# Fitting an antibody to the helices of HPr

An arginine stands on a helix of the phosphocarrier protein HPr from Paenibacillus, beside a patch of alanine, leucine and phenylalanine. This is the target site for an antibody Fv. All structures and binding outcomes here are computed predictions, with no assay behind them.

Target: MVTEGVTVRCQAGLHTRPAKLFALAAQRFRADITVEFEGRQAKGKSIISLLQLGAPKGSRLWVSAEGEDEREAVRALCELLRGCE

Starting antibody: VH: DVQLQESGPSLVKPSQTLSLTCSVTGDVRTHNDASWIRKFPGNRLEYMGYVEKKGEVMYNPSLKSRISITRDTSKNQYYLDLNSVTTEDTATYYCANLDRFYWGQGTLVTVSA VL: DIVLTQSPATLSVTPGNSVSLSCRASQSIFLLLHWYQQKSHESPRLLIKAATYKASGIPSRFSGSGSGTDFTLSINSVETEDFGMYFCQQNFLEMLTFGGGTKLEIK

This is the structural model for those sequences.
Amino acid sequence: MVTEGVTVRCQAGLHTRPAKLFALAAQRFRADITVEFEGRQAKGKSIISLLQLGAPKGSRLWVSAEGEDEREAVRALCELLRGCE
Amino acid sequence: DVQLQESGPSLVKPSQTLSLTCSVTGDVRTHNDASWIRKFPGNRLEYMGYVEKKGEVMYNPSLKSRISITRDTSKNQYYLDLNSVTTEDTATYYCANLDRFYWGQGTLVTVSA
Amino acid sequence: DIVLTQSPATLSVTPGNSVSLSCRASQSIFLLLHWYQQKSHESPRLLIKAATYKASGIPSRFSGSGSGTDFTLSINSVETEDFGMYFCQQNFLEMLTFGGGTKLEIK
């Protein structure tokens, strides 16, 4: 398992478009992906699950992945969250 | 491990339908999606589209009116149909799983009168 | 569609020298870029996954770098078996696309 913390830089937070892009990117990986915000967990491959986190701009999230490509997944998904504006 | 094998005719006449089969063998339980890619003379690769486990498809818009990608899960087979071919459809056709990076060996299809 | 532009189109090199191949995306694809090698009459072979991760069995002389829109494949000390075509490919969006390729040939 690999875990990395990342700050959401999306202007509207983890809103519909960033959540969709995150989930689609996450689906490219075989690893099981989890996003944690303030003790709540979301399935990283589920748009609905991510939206239910309600993570606003500037939120600190924890992205975890477990599986064959866990390192690639965490790195790519955190880069996505850093670059979304 | 998973193995992919393309099969079908190597010669198709203009205006006909090109039909290819992708057969999946090995650990087929982990294989969910199939993509079709073709390589033209001159080494240009073109993504044609995919079909996923639940039957949803996505097609390259440039081929949308002519392409059909389907599957038979009981046979572990995926199919490509390309209608109304011209000589510009001459290419080596590959099936692949681009999330797991498995490629078939490819099959050259020539469209000629 | 996301356009991937590879340069140069052809790269001539003497074995033993090092080279860098460029792939530029028309919009950010973050790290969702992959590099393939394809020799004559063979299927594409994955070299680098997710911009920087070397695939299993790939020699250490191959490495990938970059993120966002600018990506590089580096080959240190090119060997004769390395000549052939190199393609970049993105899977950030559902419409996957390939670069036009770089031909690596002996000088």

Antibody residues are marked HC (heavy chain) or LC (light chain) and numbered sequentially along each chain. Unmarked residues belong to the target. Each design is compared with the parent, the best design so far.

## Design 1

LC N91, in CDR-L3, rests against R28 and makes a backbone hydrogen bond with it. What does LC N91→F do?

Prediction: The mutation is helpful and is kept. The ring preserves both contacts and reaches F29, which probably outweighs losing the salt bridge between HC D99 and R28.

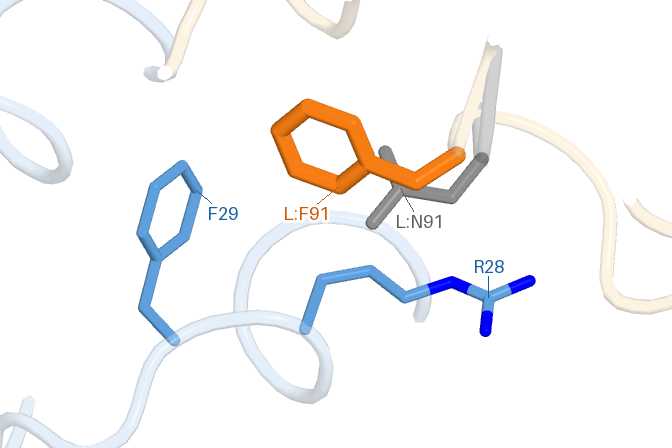
LC N91→F beside R28 and F29, with the old side chain gray, the new one orange and target residues blue. Dashes in these pictures mark polar contacts in a single prediction; a bond that most other predictions lack is treated as absent in the text.

## Design 2

HC R100 lies against the like-charged R30. LC L31 touches R75, A76 and E79, while LC Y53 covers R71, E72 and R75 and hydrogen-bonds to R71's backbone. How does HC R100→H + LC L31→Y + LC Y53→E fare?

Prediction: It falls far behind, with no reliable placement on the target. Tyrosine may crowd the helix, or glutamate may be repelled by E72.

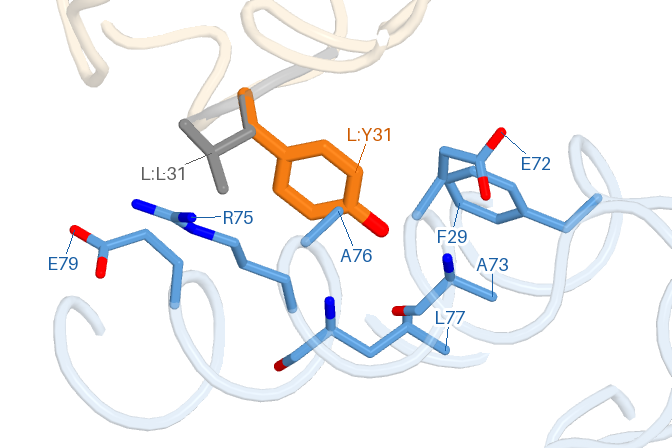
LC L31→Y overlaid on the parent's pose, near R75, A76 and E79.

## Design 3

LC F91 contacts R28 and F29. What follows from LC F91→M?

Prediction: This is very damaging, leaving the pose uncertain. A flexible chain may replace a flat ring poorly, though that does not explain why the original asparagine docks.

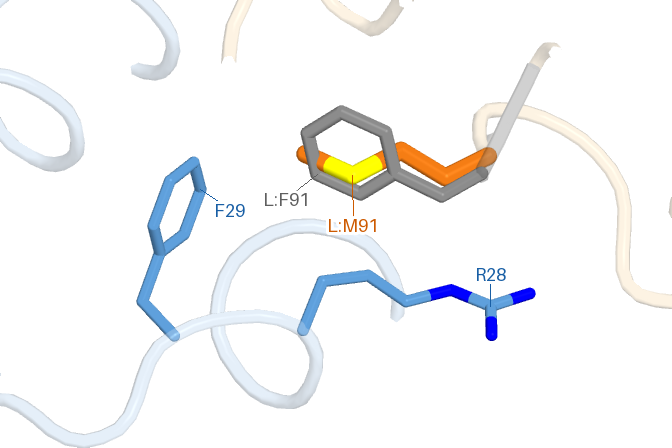
LC F91→M beside R28 and F29.

## Design 4

LC Y53, in CDR-L2, lies across R71, E72 and R75 with its hydrogen bond, and LC E94 only grazes R28. What about LC Y53→F + LC E94→L?

Prediction: The pair comes out far ahead and becomes the parent. LC F53 covers the same residues without the hydrogen bond. LC L94 and LC L32 now press on R28, LC F92 reaches A25, and HC R100 pairs with E68, although LC F30 leaves G83. Nonpolar contact with arginine's hydrocarbon stem may help, but neither mutation is tested alone.

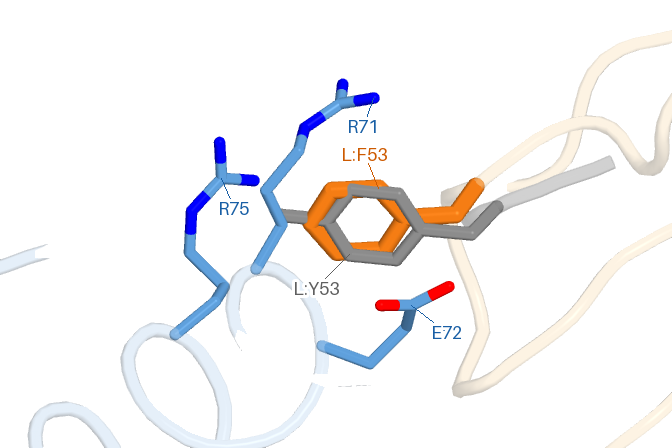
LC Y53→F against R71, E72 and R75.

## Design 5

LC L32, in CDR-L1, touches A25, R28 and F29. LC F92 meets A25, and LC L93 brushes R28. What is the effect of LC L32→V + LC F92→E + LC L93→Y?

Prediction: The set is very harmful, and no dependable pose emerges. Shortening one side chain and charging another plausibly leaves the nonpolar patch poorly covered.

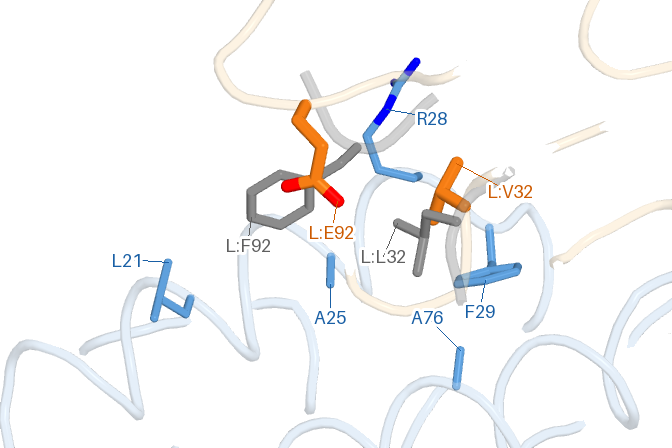
LC L32→V + LC F92→E overlaid on the parent's pose, near A25, R28 and F29.

## Design 6

LC F92 sits against A25. Does LC F92→L matter?

Prediction: It is tolerated, with essentially no change, so the parent stays. Leucine touches L21 instead. The bridge from HC D99 to R28 returns while that from HC R100 to E68 disappears, and these and other exchanges apparently balance.

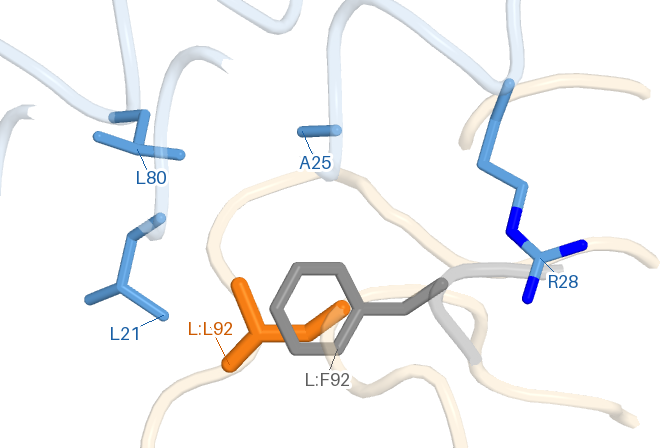
LC F92→L near L21 and A25.

## Design 7

LC L32 and LC L94 both lean on R28, which LC L96 scarcely reaches. What happens with LC L32→I + LC L94→I + LC L96→I?

Prediction: The change is very damaging. LC I32 retains A25 and F29, but all three positions lose or loosen contact with R28. Isoleucine branches closer to the backbone, so shape seems to matter beyond hydrophobicity.

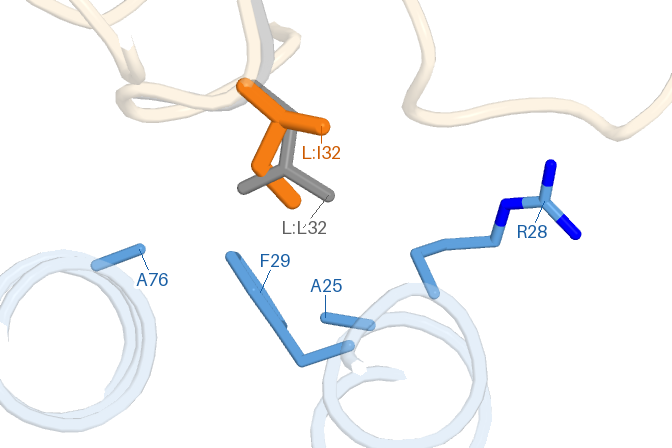
LC L32→I near A25, R28 and F29.

## Design 8

LC F53 covers R71, E72 and R75, LC F91 meets R28 and F29, and LC L96 skims R28. Where does LC F53→V + LC F91→L + LC L96→P land?

Prediction: It lands far behind, without a trustworthy pose. Removing two contacting rings is a likely cause, though proline could also distort CDR-L3.

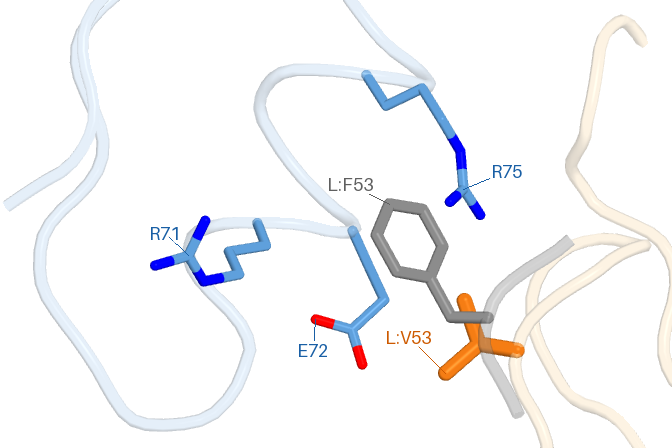
LC F53→V beside R71, E72 and R75.

## Design 9

LC L31 touches R75, A76 and E79, framework residue LC K49 forms a salt bridge with E72, and LC F92 meets A25. What does LC L31→V + LC K49→R + LC F92→K bring?

Prediction: It is very harmful, and the antibody docks differently. LC V31 just reaches L80, LC R49 meets G83 and hydrogen-bonds to R82's backbone, and LC K92 lies on F29. These contacts seem poor substitutes for the old ones.

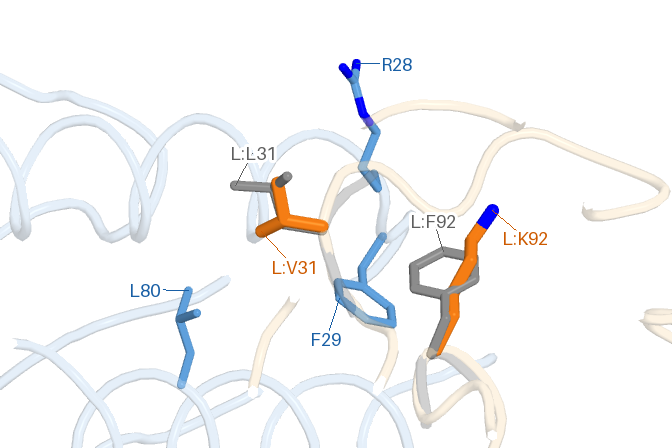
LC F92→K + LC L31→V near R28, F29 and L80, with the parent overlaid on the new pose.

## Design 10

HC D99, in CDR-H3, grazes R30. LC L94 rests on R28, with LC L96 at its fringe. How does HC D99→Y + LC L94→Y + LC L96→G compare?

Prediction: It comes out far behind. R28 gains hydrogen bonds with HC Y99, LC Y94 and LC F92, but LC L32 loses R28, LC F91 loses F29, and LC G96 holds no contact. The added bonds apparently cannot repay the lost packing.

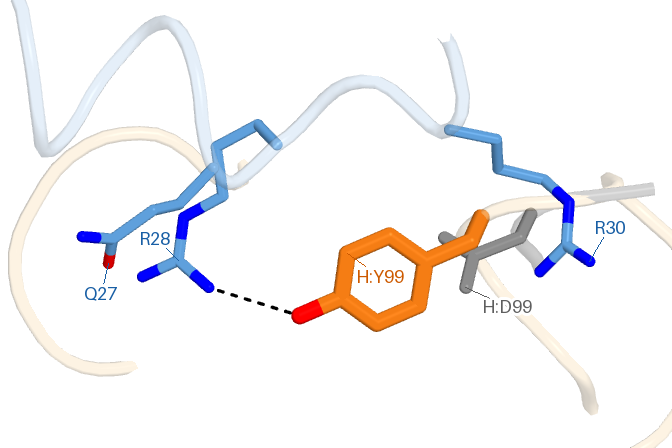
HC D99→Y near Q27, R28 and R30.

## Design 11

HC R100 pairs with E68 near R30, LC F30 touches L80, and LC L32 meets A25, R28 and F29. What comes of HC R100→Y + LC F30→Y + LC L32→Y?

Prediction: The combination is very damaging, and the pose shifts. LC Y30 stays on L80, while LC Y32 adds A76 and a hydrogen bond to A25's backbone. However, HC Y100 rests on R30 without the E68 bridge, LC F91 stops packing against R28, and LC F92 leaves A25. The lost charge or a crowding hydroxyl could be responsible.

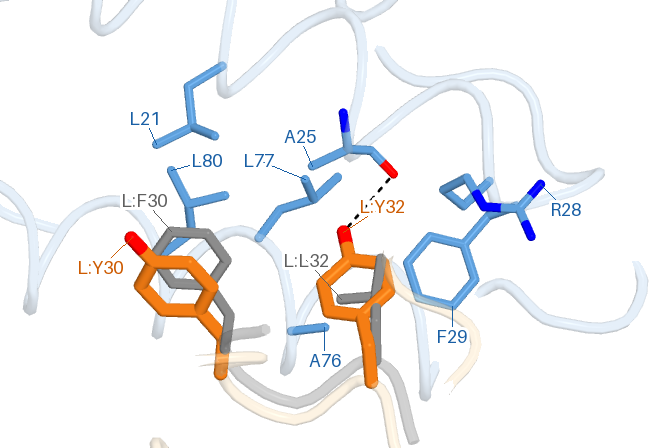
LC L32→Y + LC F30→Y near A25, F29, A76 and L80.

## Design 12

HC D99 brushes R30, LC F30 lies on L80, and LC L32 contacts A25, R28 and F29. What about HC D99→Q + LC F30→Y + LC L32→F?

Prediction: This is advantageous, and all three carry forward. LC F32 adds A76, and LC Y30 spans E79, L80 and G83. HC Q99 makes only light contacts, and LC F92 leaves A25. Broader helix coverage probably helps. Since Design 11 shares LC Y30, that residue alone cannot explain both outcomes.

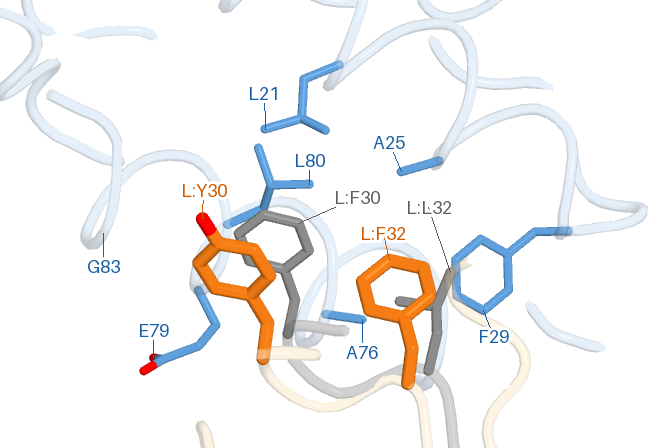
LC L32→F + LC F30→Y near A25, F29, A76, E79, L80 and G83.

## Design 13

LC F53 lies along R71, E72 and R75, LC F91 sits on R28 and F29, and LC L93 grazes R28. What follows from LC F53→W + LC F91→E + LC L93→D?

Prediction: The trio is very harmful and yields no credible pose. Acids might seem suited to R28, but glutamate removes the ring beside F29, and tryptophan may be too bulky.

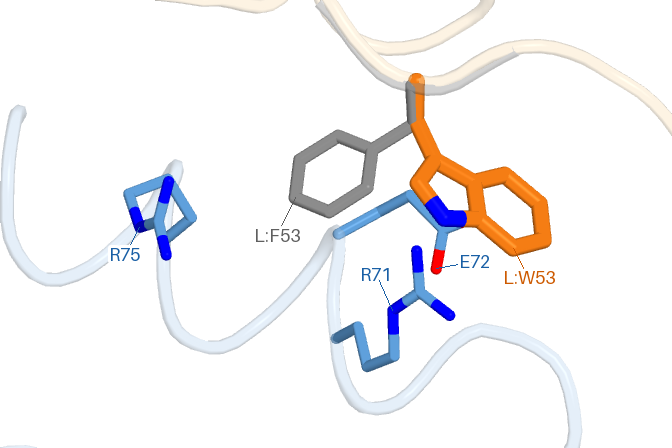
LC F53→W overlaid on the parent's pose, beside R71, E72 and R75.

## Design 14

LC F92 now touches L21 and makes a backbone hydrogen bond with R28. LC M95 and LC L96 have no stable contacts. How does LC F92→L + LC M95→P + LC L96→D do?

Prediction: It comes out ahead and replaces the parent. LC L92 keeps L21, LC D96 forms a salt bridge with R28, and HC Q99 hydrogen-bonds to Q27's backbone. Adding the bridge at a previously idle position is a plausible benefit, although LC P95, still out of contact, may also shape the loop.

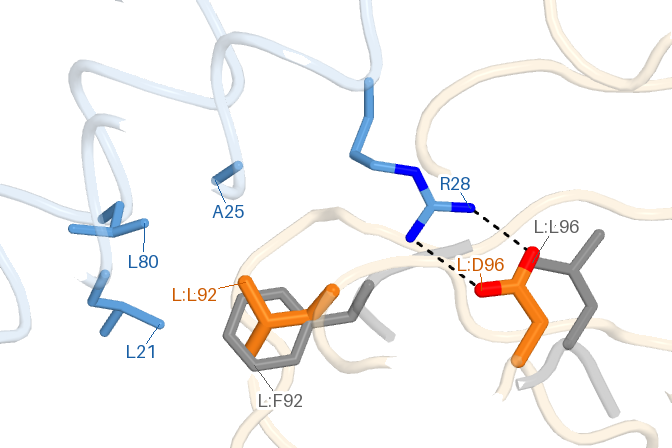
LC F92→L + LC L96→D near L21, A25 and R28.

## Design 15

LC F32 covers A25, F29, A76 and L80, and LC L92 touches L21. What does LC F32→L + LC L92→P do?

Prediction: The pair is very damaging. LC L32 keeps only F29 and A76, LC P92 moves to A25 and R28, and LC F91 loses its backbone hydrogen bond. Thinner packing and a constrained loop may both contribute.

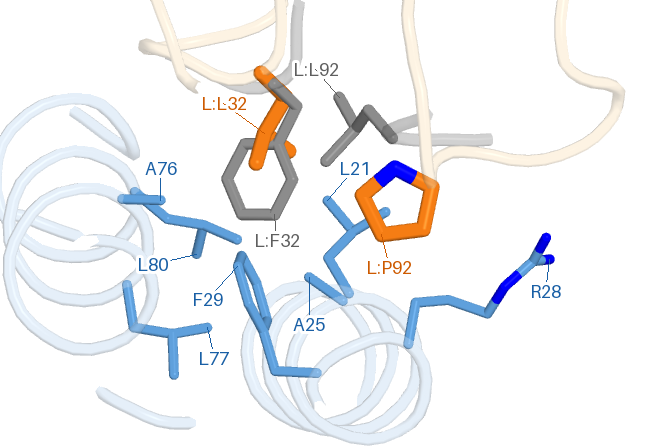
LC F32→L + LC L92→P near L21, A25, R28, F29, A76 and L80.

## What this target wants

Design 14 is the best overall, far ahead of the start in the prediction and with a confidently modelled interface.

Final antibody: VH: DVQLQESGPSLVKPSQTLSLTCSVTGDVRTHNDASWIRKFPGNRLEYMGYVEKKGEVMYNPSLKSRISITRDTSKNQYYLDLNSVTTEDTATYYCANLQRFYWGQGTLVTVSA VL: DIVLTQSPATLSVTPGNSVSLSCRASQSIYLFLHWYQQKSHESPRLLIKAATFKASGIPSRFSGSGSGTDFTLSINSVETEDFGMYFCQQFLLLPDTFGGGTKLEIK

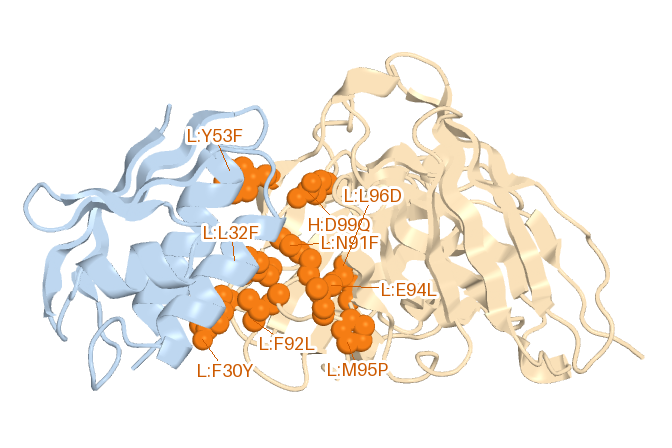
The final complex, with the target pale blue, the antibody pale orange and side chains that differ from the start as orange spheres.

The predictions favor phenylalanine at LC 91 against R28 and F29, at LC 32 between A25 and A76, and at LC 53 across R71, E72 and R75. LC Y30 and LC L31 extend the coverage around E79, while LC 92 accepts leucine or phenylalanine near L21.

The favored polar contacts pair LC D96 with R28, LC K49 with E72, HC R100 with E68, and HC Q99 with Q27's backbone.

Avoid replacing the ring at LC 91, and be wary of valine or isoleucine in place of contacting leucines, charges at LC 92, and hydrogen bonds gained at the expense of packing. Most of these preferences rest on combined mutations, so they are less certain than the predicted preference for LC F91.